Interviewer: The target is a bacterial FAS1-like dehydratase domain-containing protein.

Target sequence: MTTPLDAVHERVSSTVGTREHRDLGSIRPDEAVAFARACAEADPRYLDPDRPDFAVHPLYVPSLLRGPSGADDDAYRTDGMFADEVPGTSGLDVRLMAGGQDIEFHRRPPLGERIEVDRTVARVEWKGSGDARFLLITVVKTYRASAAGALATVTERFIVR

Starting minibinder: MSFEEEMRELVERVQKRKEEVQEKYKKLMEENPDDPELRKEFKDVMKIFTHPLNKTYKSLYDQ

Folding the sequences together gives this model.
């Protein structure tokens, strides 16, 4: 008999190391400014596209995964996570919880270049014991610009119960 | 300020802002438990703080 957790483990383990690629389009100044304003950013470099030192807010890059206004409501789980946040968990009766994140920034995001992301499941680990065991899934996302190269690497951990 | 230091401070500012918004809506939802428009408003605001902000978002209804 396969439990939902065993099913997640089997599905996700088969994807370890497999690269999933997405084209995120290019960054528009007005959308980057709107993100910075929503974050209550005060640095005028991120708020005024007419400045010669205007810069895209670096945390806007990961937000591109959802689009400028986010995805439609049906793309989200009831807990607020995106339905396909962890590959292989869609449609299974499991609970996803965030287990932490690390971000490494490589360079400032450019305007006008195509932005891409590669997502990979790096690890799937059983944690705990007996009936209290759970999965810890590590996902790595690498954001790149077509000419400028690597922008950021995000390492995410998810708890599946 | 180095690039690495700037990025660290920027991440900390945004994380603090996200936590402030979450705490605000936690209080509002406790005060108004049957208000579906408040829950919709919270979801819409949190979409702006997508990744990495979604990573620290735990179910507010489990707290």
């Amino acid at each position: 008999m396969t439990t939902p957790l065993d099913a997640v483990h089997e599905r996700v383990s088969s994807t370890v190391g497999t690269r999933e690629h997405r084209d995120l389009g290019s960054i528009r100044p007005d959308e980057a400014v709107a993100f910075a304003r929503a974050c209550a950013e005060a640095d005028p470099r991120y708020l005024d596209p007419d400045r010669p030192d205007f810069a895209v807010h670096p945390l806007y890059v990961p937000s591109l995964l959802r689009g400028p206004s986010g995805a439609d409501d049906d793309a989200y789980r009831t807990d607020g996570m995106f339905a396909d946040e962890v590959p292989g968990t869609s449609g299974l009766d499991v609970r996803l919880m965030a287990g932490g994140q690390d971000i490494e920034f490589h360079r400032r995001p450019p305007l006008g270049e195509r932005i891409e992301v590669d997502r990979t499941v790096a690890r799937v680990e059983w944690k705990g014991s007996g009936d209290a065991r759970f999965l810890l899934i590590t996902v790595v996302k690498t954001y790149r610009a077509s000419a400028a190269g690597a922008l950021a690497t995000v390492t995410e951990r998810f708890i599946v119960r | 300020m180095s690039f690495e230091e700037e990025m660290r401070e920027l991440v900390e500012r945004v994380q603090k802002r996200k936590e402030e918004v979450q705490e605000k809506y936690k209080k509002l939802m406790e005060e108004n438990p049957d208000d579906p428009e408040l829950r919709k408003e919270f979801k819409d605001v949190m979409k702006i703080f997508t990744h990495p902000l979604n990573k620290t978002y735990k179910s507010l209804y489990d707290q």

Every structure and outcome here is a model's prediction, not an experimental finding.

How does binding shift with E6→Q/P52→D/K55→Q in the binder?

Designer: Predicted binding shifts downward. The binder's E6 forms salt bridges with target R45 and R108, which neutral glutamine cannot keep, while aspartate puts a charge where P52 meets target L59. Either could hurt, but the variant has no reliable pose.

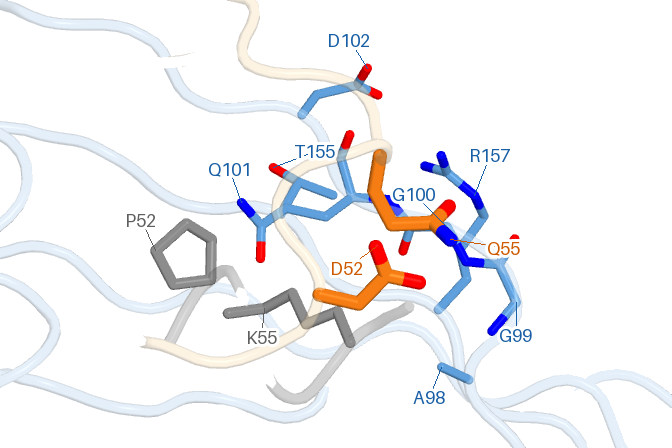
P52→D/K55→Q laid onto the earlier pose near target A98 and Q101, with old side chains gray, new ones orange and target residues blue. The close-ups each come from a single predicted structure, whose polar contacts are dashed; the description keeps to bonds found in a majority of the models.

Interviewer: Suppose E6→T/I48→V/H51→I goes in. What happens?

Designer: Binding is expected to weaken. The pose is uncertain, but E6 again loses its charge, I48 shrinks beside target A38, and isoleucine cannot reproduce H51's hydrogen bonds to target E85, K141 and E156.

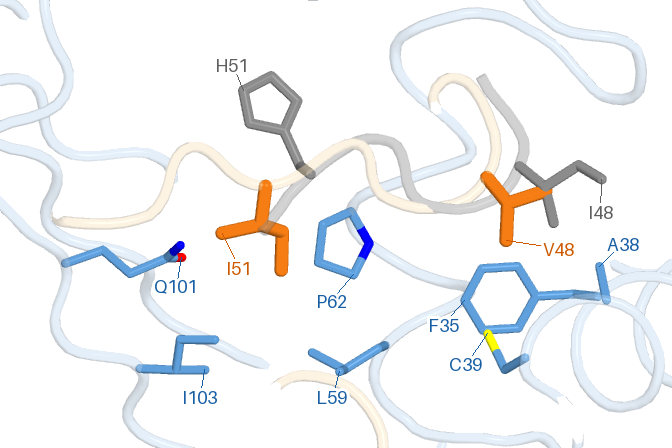
I48→V/H51→I near target F35, A38 and P62.

Interviewer: After L10→I/K55→L/D62→P, does binding go down?

Designer: No, it stays about level in the prediction, though the pose moves. I10 keeps target Y46 and P58 but leaves H57 and L59. K55 has little contact to lose, and D62's salt bridge to target R95 disappears, so it seems dispensable.

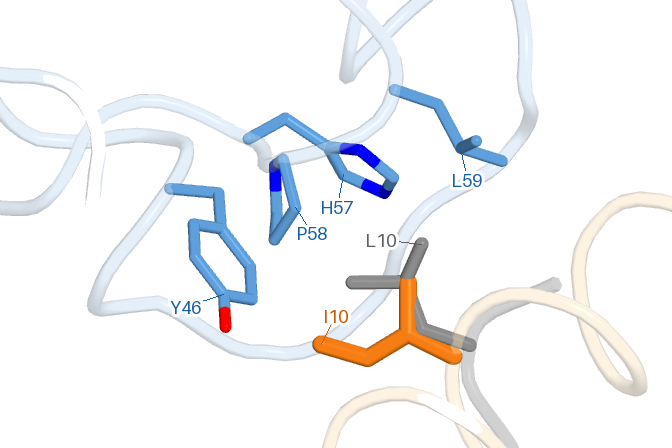
L10→I near target Y46, H57, P58 and L59.

Interviewer: Does V14→W/T50→H shift binding at all?

Designer: Computed binding hardly shifts. Tryptophan rests on target C39 and L59 as valine does, and H50 hydrogen-bonds to target D79's backbone. The binder moves and its V11 leaves target L59, perhaps offsetting that gain.

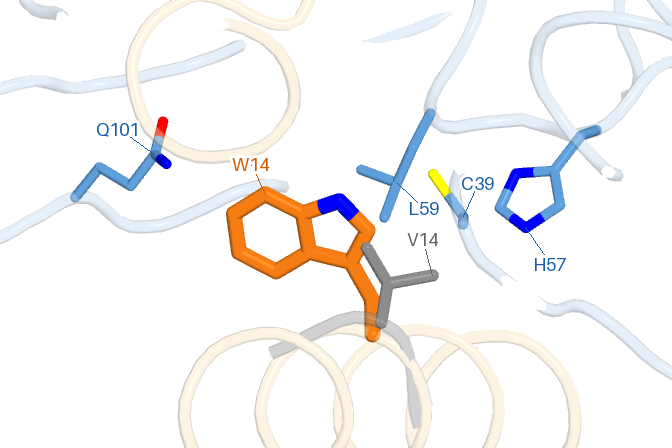
V14→W near target C39 and L59.

Interviewer: What if the next step is M7→R/H51→F/Y57→F?

Designer: Predicted binding weakens sharply, with no dependable pose. Arginine brings charge to M7's nonpolar contact with target P58 and F105, and phenylalanine removes H51's hydrogen-bonding groups; both are plausible costs. Y57, beside target G80, loses its hydroxyl.

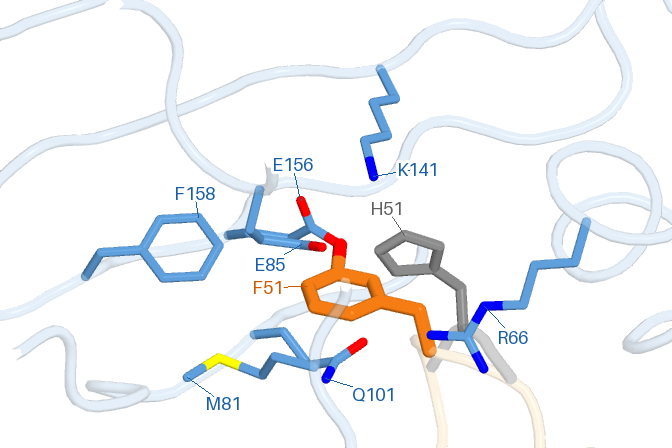
H51→F near target R66, E85, K141 and E156.

Interviewer: Does binding fall with L10→V/I48→V/P52→A?

Designer: No, it is predicted to rise, and this becomes the parent sequence. V10 retains target Y46 and P58, V48 adds target F35 to its A38 contact, and A52 meets F35 where proline met target L59. The binder's N54 also reaches target R66 and E156. Smaller side chains may seat helix 2 better, though no swap is isolated.

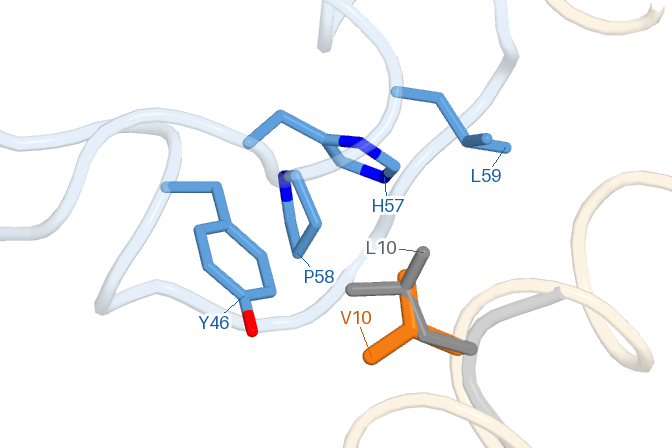
L10→V near target Y46 and P58.

Interviewer: From that parent sequence, how does F3→L/V11→L/V48→I shift binding?

Designer: Steeply downward, in the prediction, and the binder cannot be placed reliably. Leucine may cover less of target F105 through R108 than F3's ring does. Extra bulk might also crowd position 11 against target L59 and F105, or 48 against target F35 and A38.

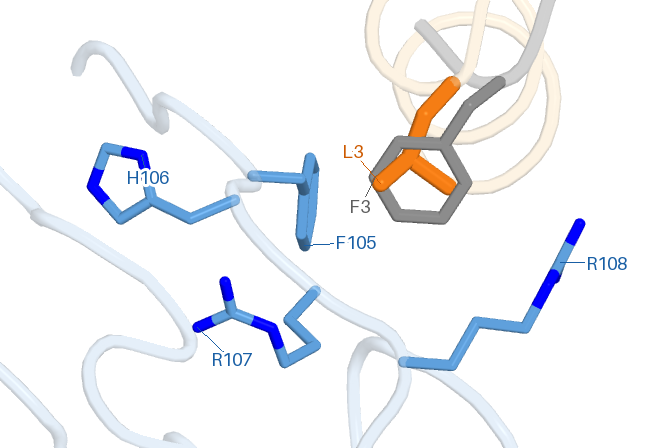
F3→L near target F105 through R108.

Interviewer: Suppose the swaps are E4→V/A52→R?

Designer: Binding is expected to weaken. Position 4 makes no lasting contact either way. R52 trades alanine's contact with target F35 for a backbone hydrogen bond to target Q101. The pose moves, and the binder's H51 loses target R66 and Y76, suggesting arginine is too large here.

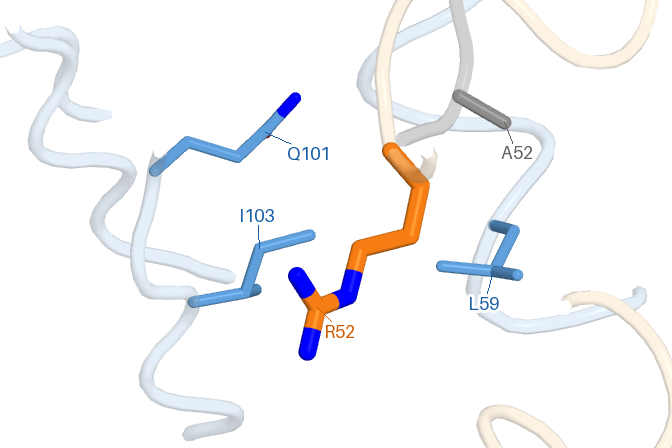
A52→R near target L59, Q101 and I103, with the old binder laid onto the new pose.

Interviewer: Is binding lower after M7→I/K47→R/L53→V?

Designer: Yes, modelled binding drops. I7 keeps target P58 and F105, and R47 gains a salt bridge to target D73. However, V53 only grazes target L59 and lacks leucine's backbone hydrogen bond to target Q101. In the shifted pose, the binder's N54 also loses target R66 and E156. These losses may outweigh the bridge.

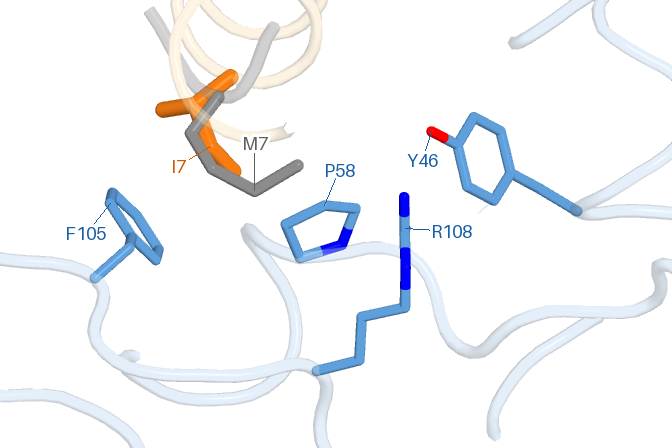
M7→I near target P58 and F105.

Interviewer: Which way, if any, does V11→I/A52→L move binding?

Designer: Far downward, as computed. Both swaps enlarge small residues, V11 against target L59 and F105, and A52 against target F35. Crowding is plausible, but there is no trustworthy pose to confirm it.

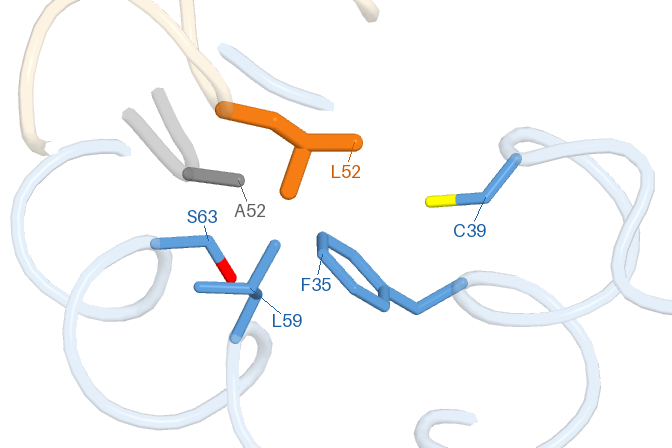
A52→L near target F35, C39 and L59.

Interviewer: What would M7→F/R13→V/K58→A do?

Designer: It is predicted to weaken binding greatly, leaving the pose unresolved. Valine cannot keep R13's salt bridge to target E41, and a rigid ring may fit target P58 and F105 less well than flexible methionine. Alanine trims the side chain touching target D79, while removing a like charge near target R95.

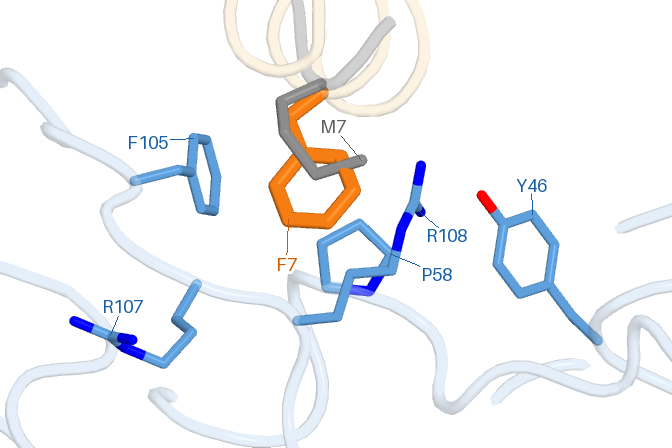
M7→F near target Y46, P58 and F105.

Interviewer: Does binding drop with V10→A/V48→I/H51→Q?

Designer: No, predicted binding holds about level, and the parent sequence stays. A10 keeps target P58 but loses Y46, while I48 retains target F35 and A38. Q51 exchanges target R66 and Y76 for F82 and a backbone hydrogen bond with S63, so gains and losses may balance.

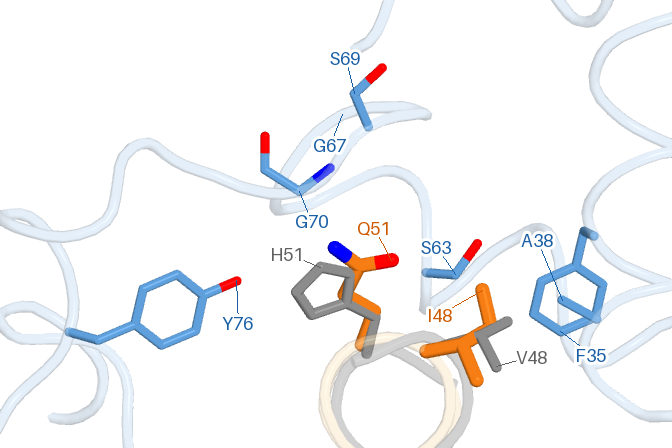
V48→I/H51→Q near target F35, A38, S63 and Y76.

Interviewer: How does binding respond to R17→N/H51→V?

Designer: It shifts strongly upward in the prediction, making this the parent sequence. N17 keeps arginine's contact with target A40 and adds hydrogen bonds to the backbone of C39 and A40. V51 gives up the hydrogen bond to target Y76, keeps S63 and R66, and gains P68 and G70. A short amide may suit that backbone, and compact valine that loop, but their contributions cannot be separated.

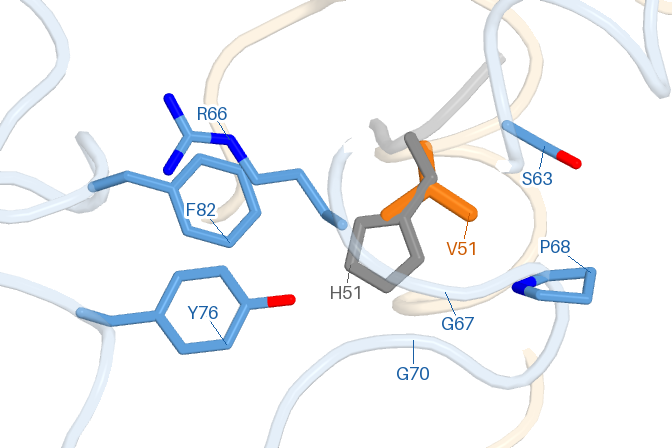
H51→V near target S63, R66, P68 and G70.

Interviewer: Suppose this parent sequence takes M7→P/K55→L?

Designer: Modelled binding weakens. P7 keeps target F105 but trades P58 for I103, and the binder's E6 loses its salt bridges to target R45 and R108. Proline may distort helix 1. Position 55 has no stable contact before or after.

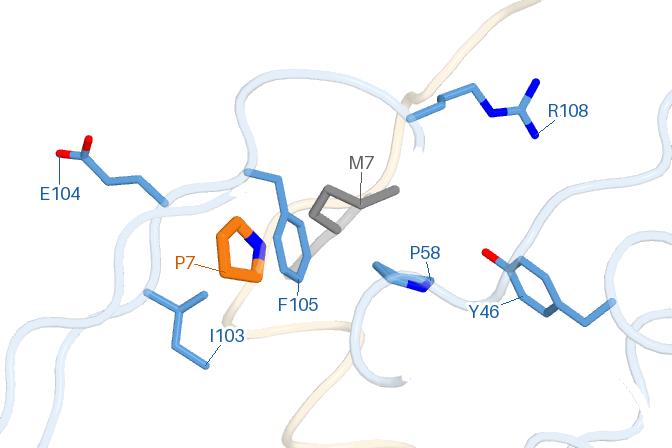
M7→P near target P58, I103 and F105.

Interviewer: Does F3→M/N54→G lower binding?

Designer: Yes, predicted binding falls. M3 still touches target H106 through R108 but loses F105, and glycine drops N54's hydrogen bonds to target Q101 and E156. Either loss could be responsible.

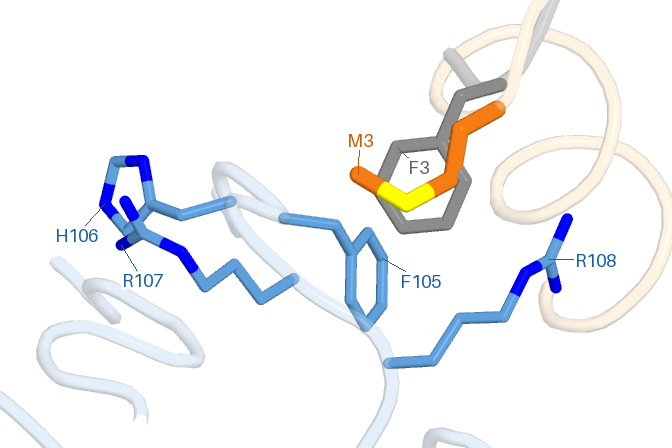
F3→M near target F105 through R108.

Interviewer: And how does T56→N/Y57→L/K58→S shift it?

Designer: Computed binding barely moves, so these swaps are not kept. N56 holds target M81 but loses G80, which L57 and S58 now lie against. L57 preserves tyrosine's contact with target Y76 and its backbone hydrogen bond with G80, suggesting the ring is optional.

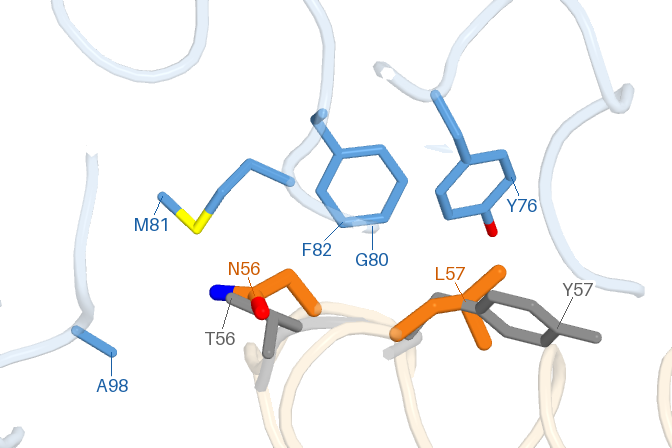
T56→N/Y57→L near target Y76, G80 and M81.

Interviewer: Which design comes out best overall?

Designer: The one carrying L10→V/R17→N/I48→V/H51→V/P52→A. It is predicted to bind far better than the start, with a confidently modelled interface.

Its sequence: MSFEEEMREVVERVQKNKEEVQEKYKKLMEENPDDPELRKEFKDVMKVFTVALNKTYKSLYDQ

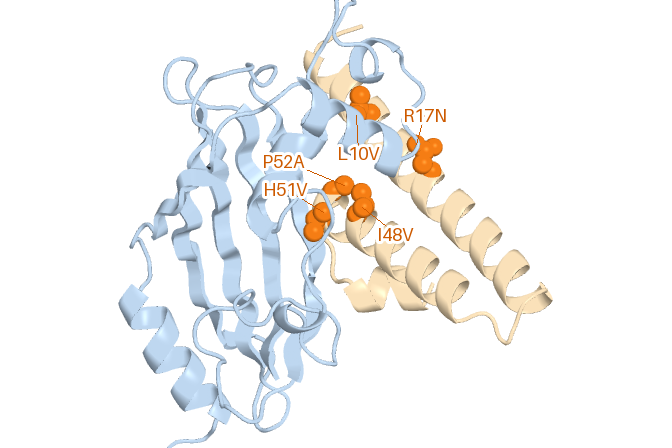
The whole final complex, with the target pale blue, the binder pale orange and side chains that differ from the start as orange spheres.

Interviewer: So what does this target want from a binder?

Designer: Every step combines swaps, so these preferences are inferences. On helix 1, the predictions favor aromatic F3 against target F105 through R108, flexible M7 against target P58 and F105, and nonpolar residues at 10, 11 and 14 along target Y46, L59 and C39. Acidic E6 pairs with target R45 and R108, basic R13 with target E41, and N17's amide suits the target backbone at C39 and A40.

On helix 2, they favor small nonpolar residues: V48 and A52 against target F35, and V51 against the target stretch from S63 to G70. Beyond it, polar N54 reaches target Q101 and E156, and tyrosine or leucine at 57 covers target Y76.

Variants that enlarge 11 or 52, replace F3 or M7, or remove the charge at 6 or 13 all fare worse in the predictions, so those are the changes to avoid.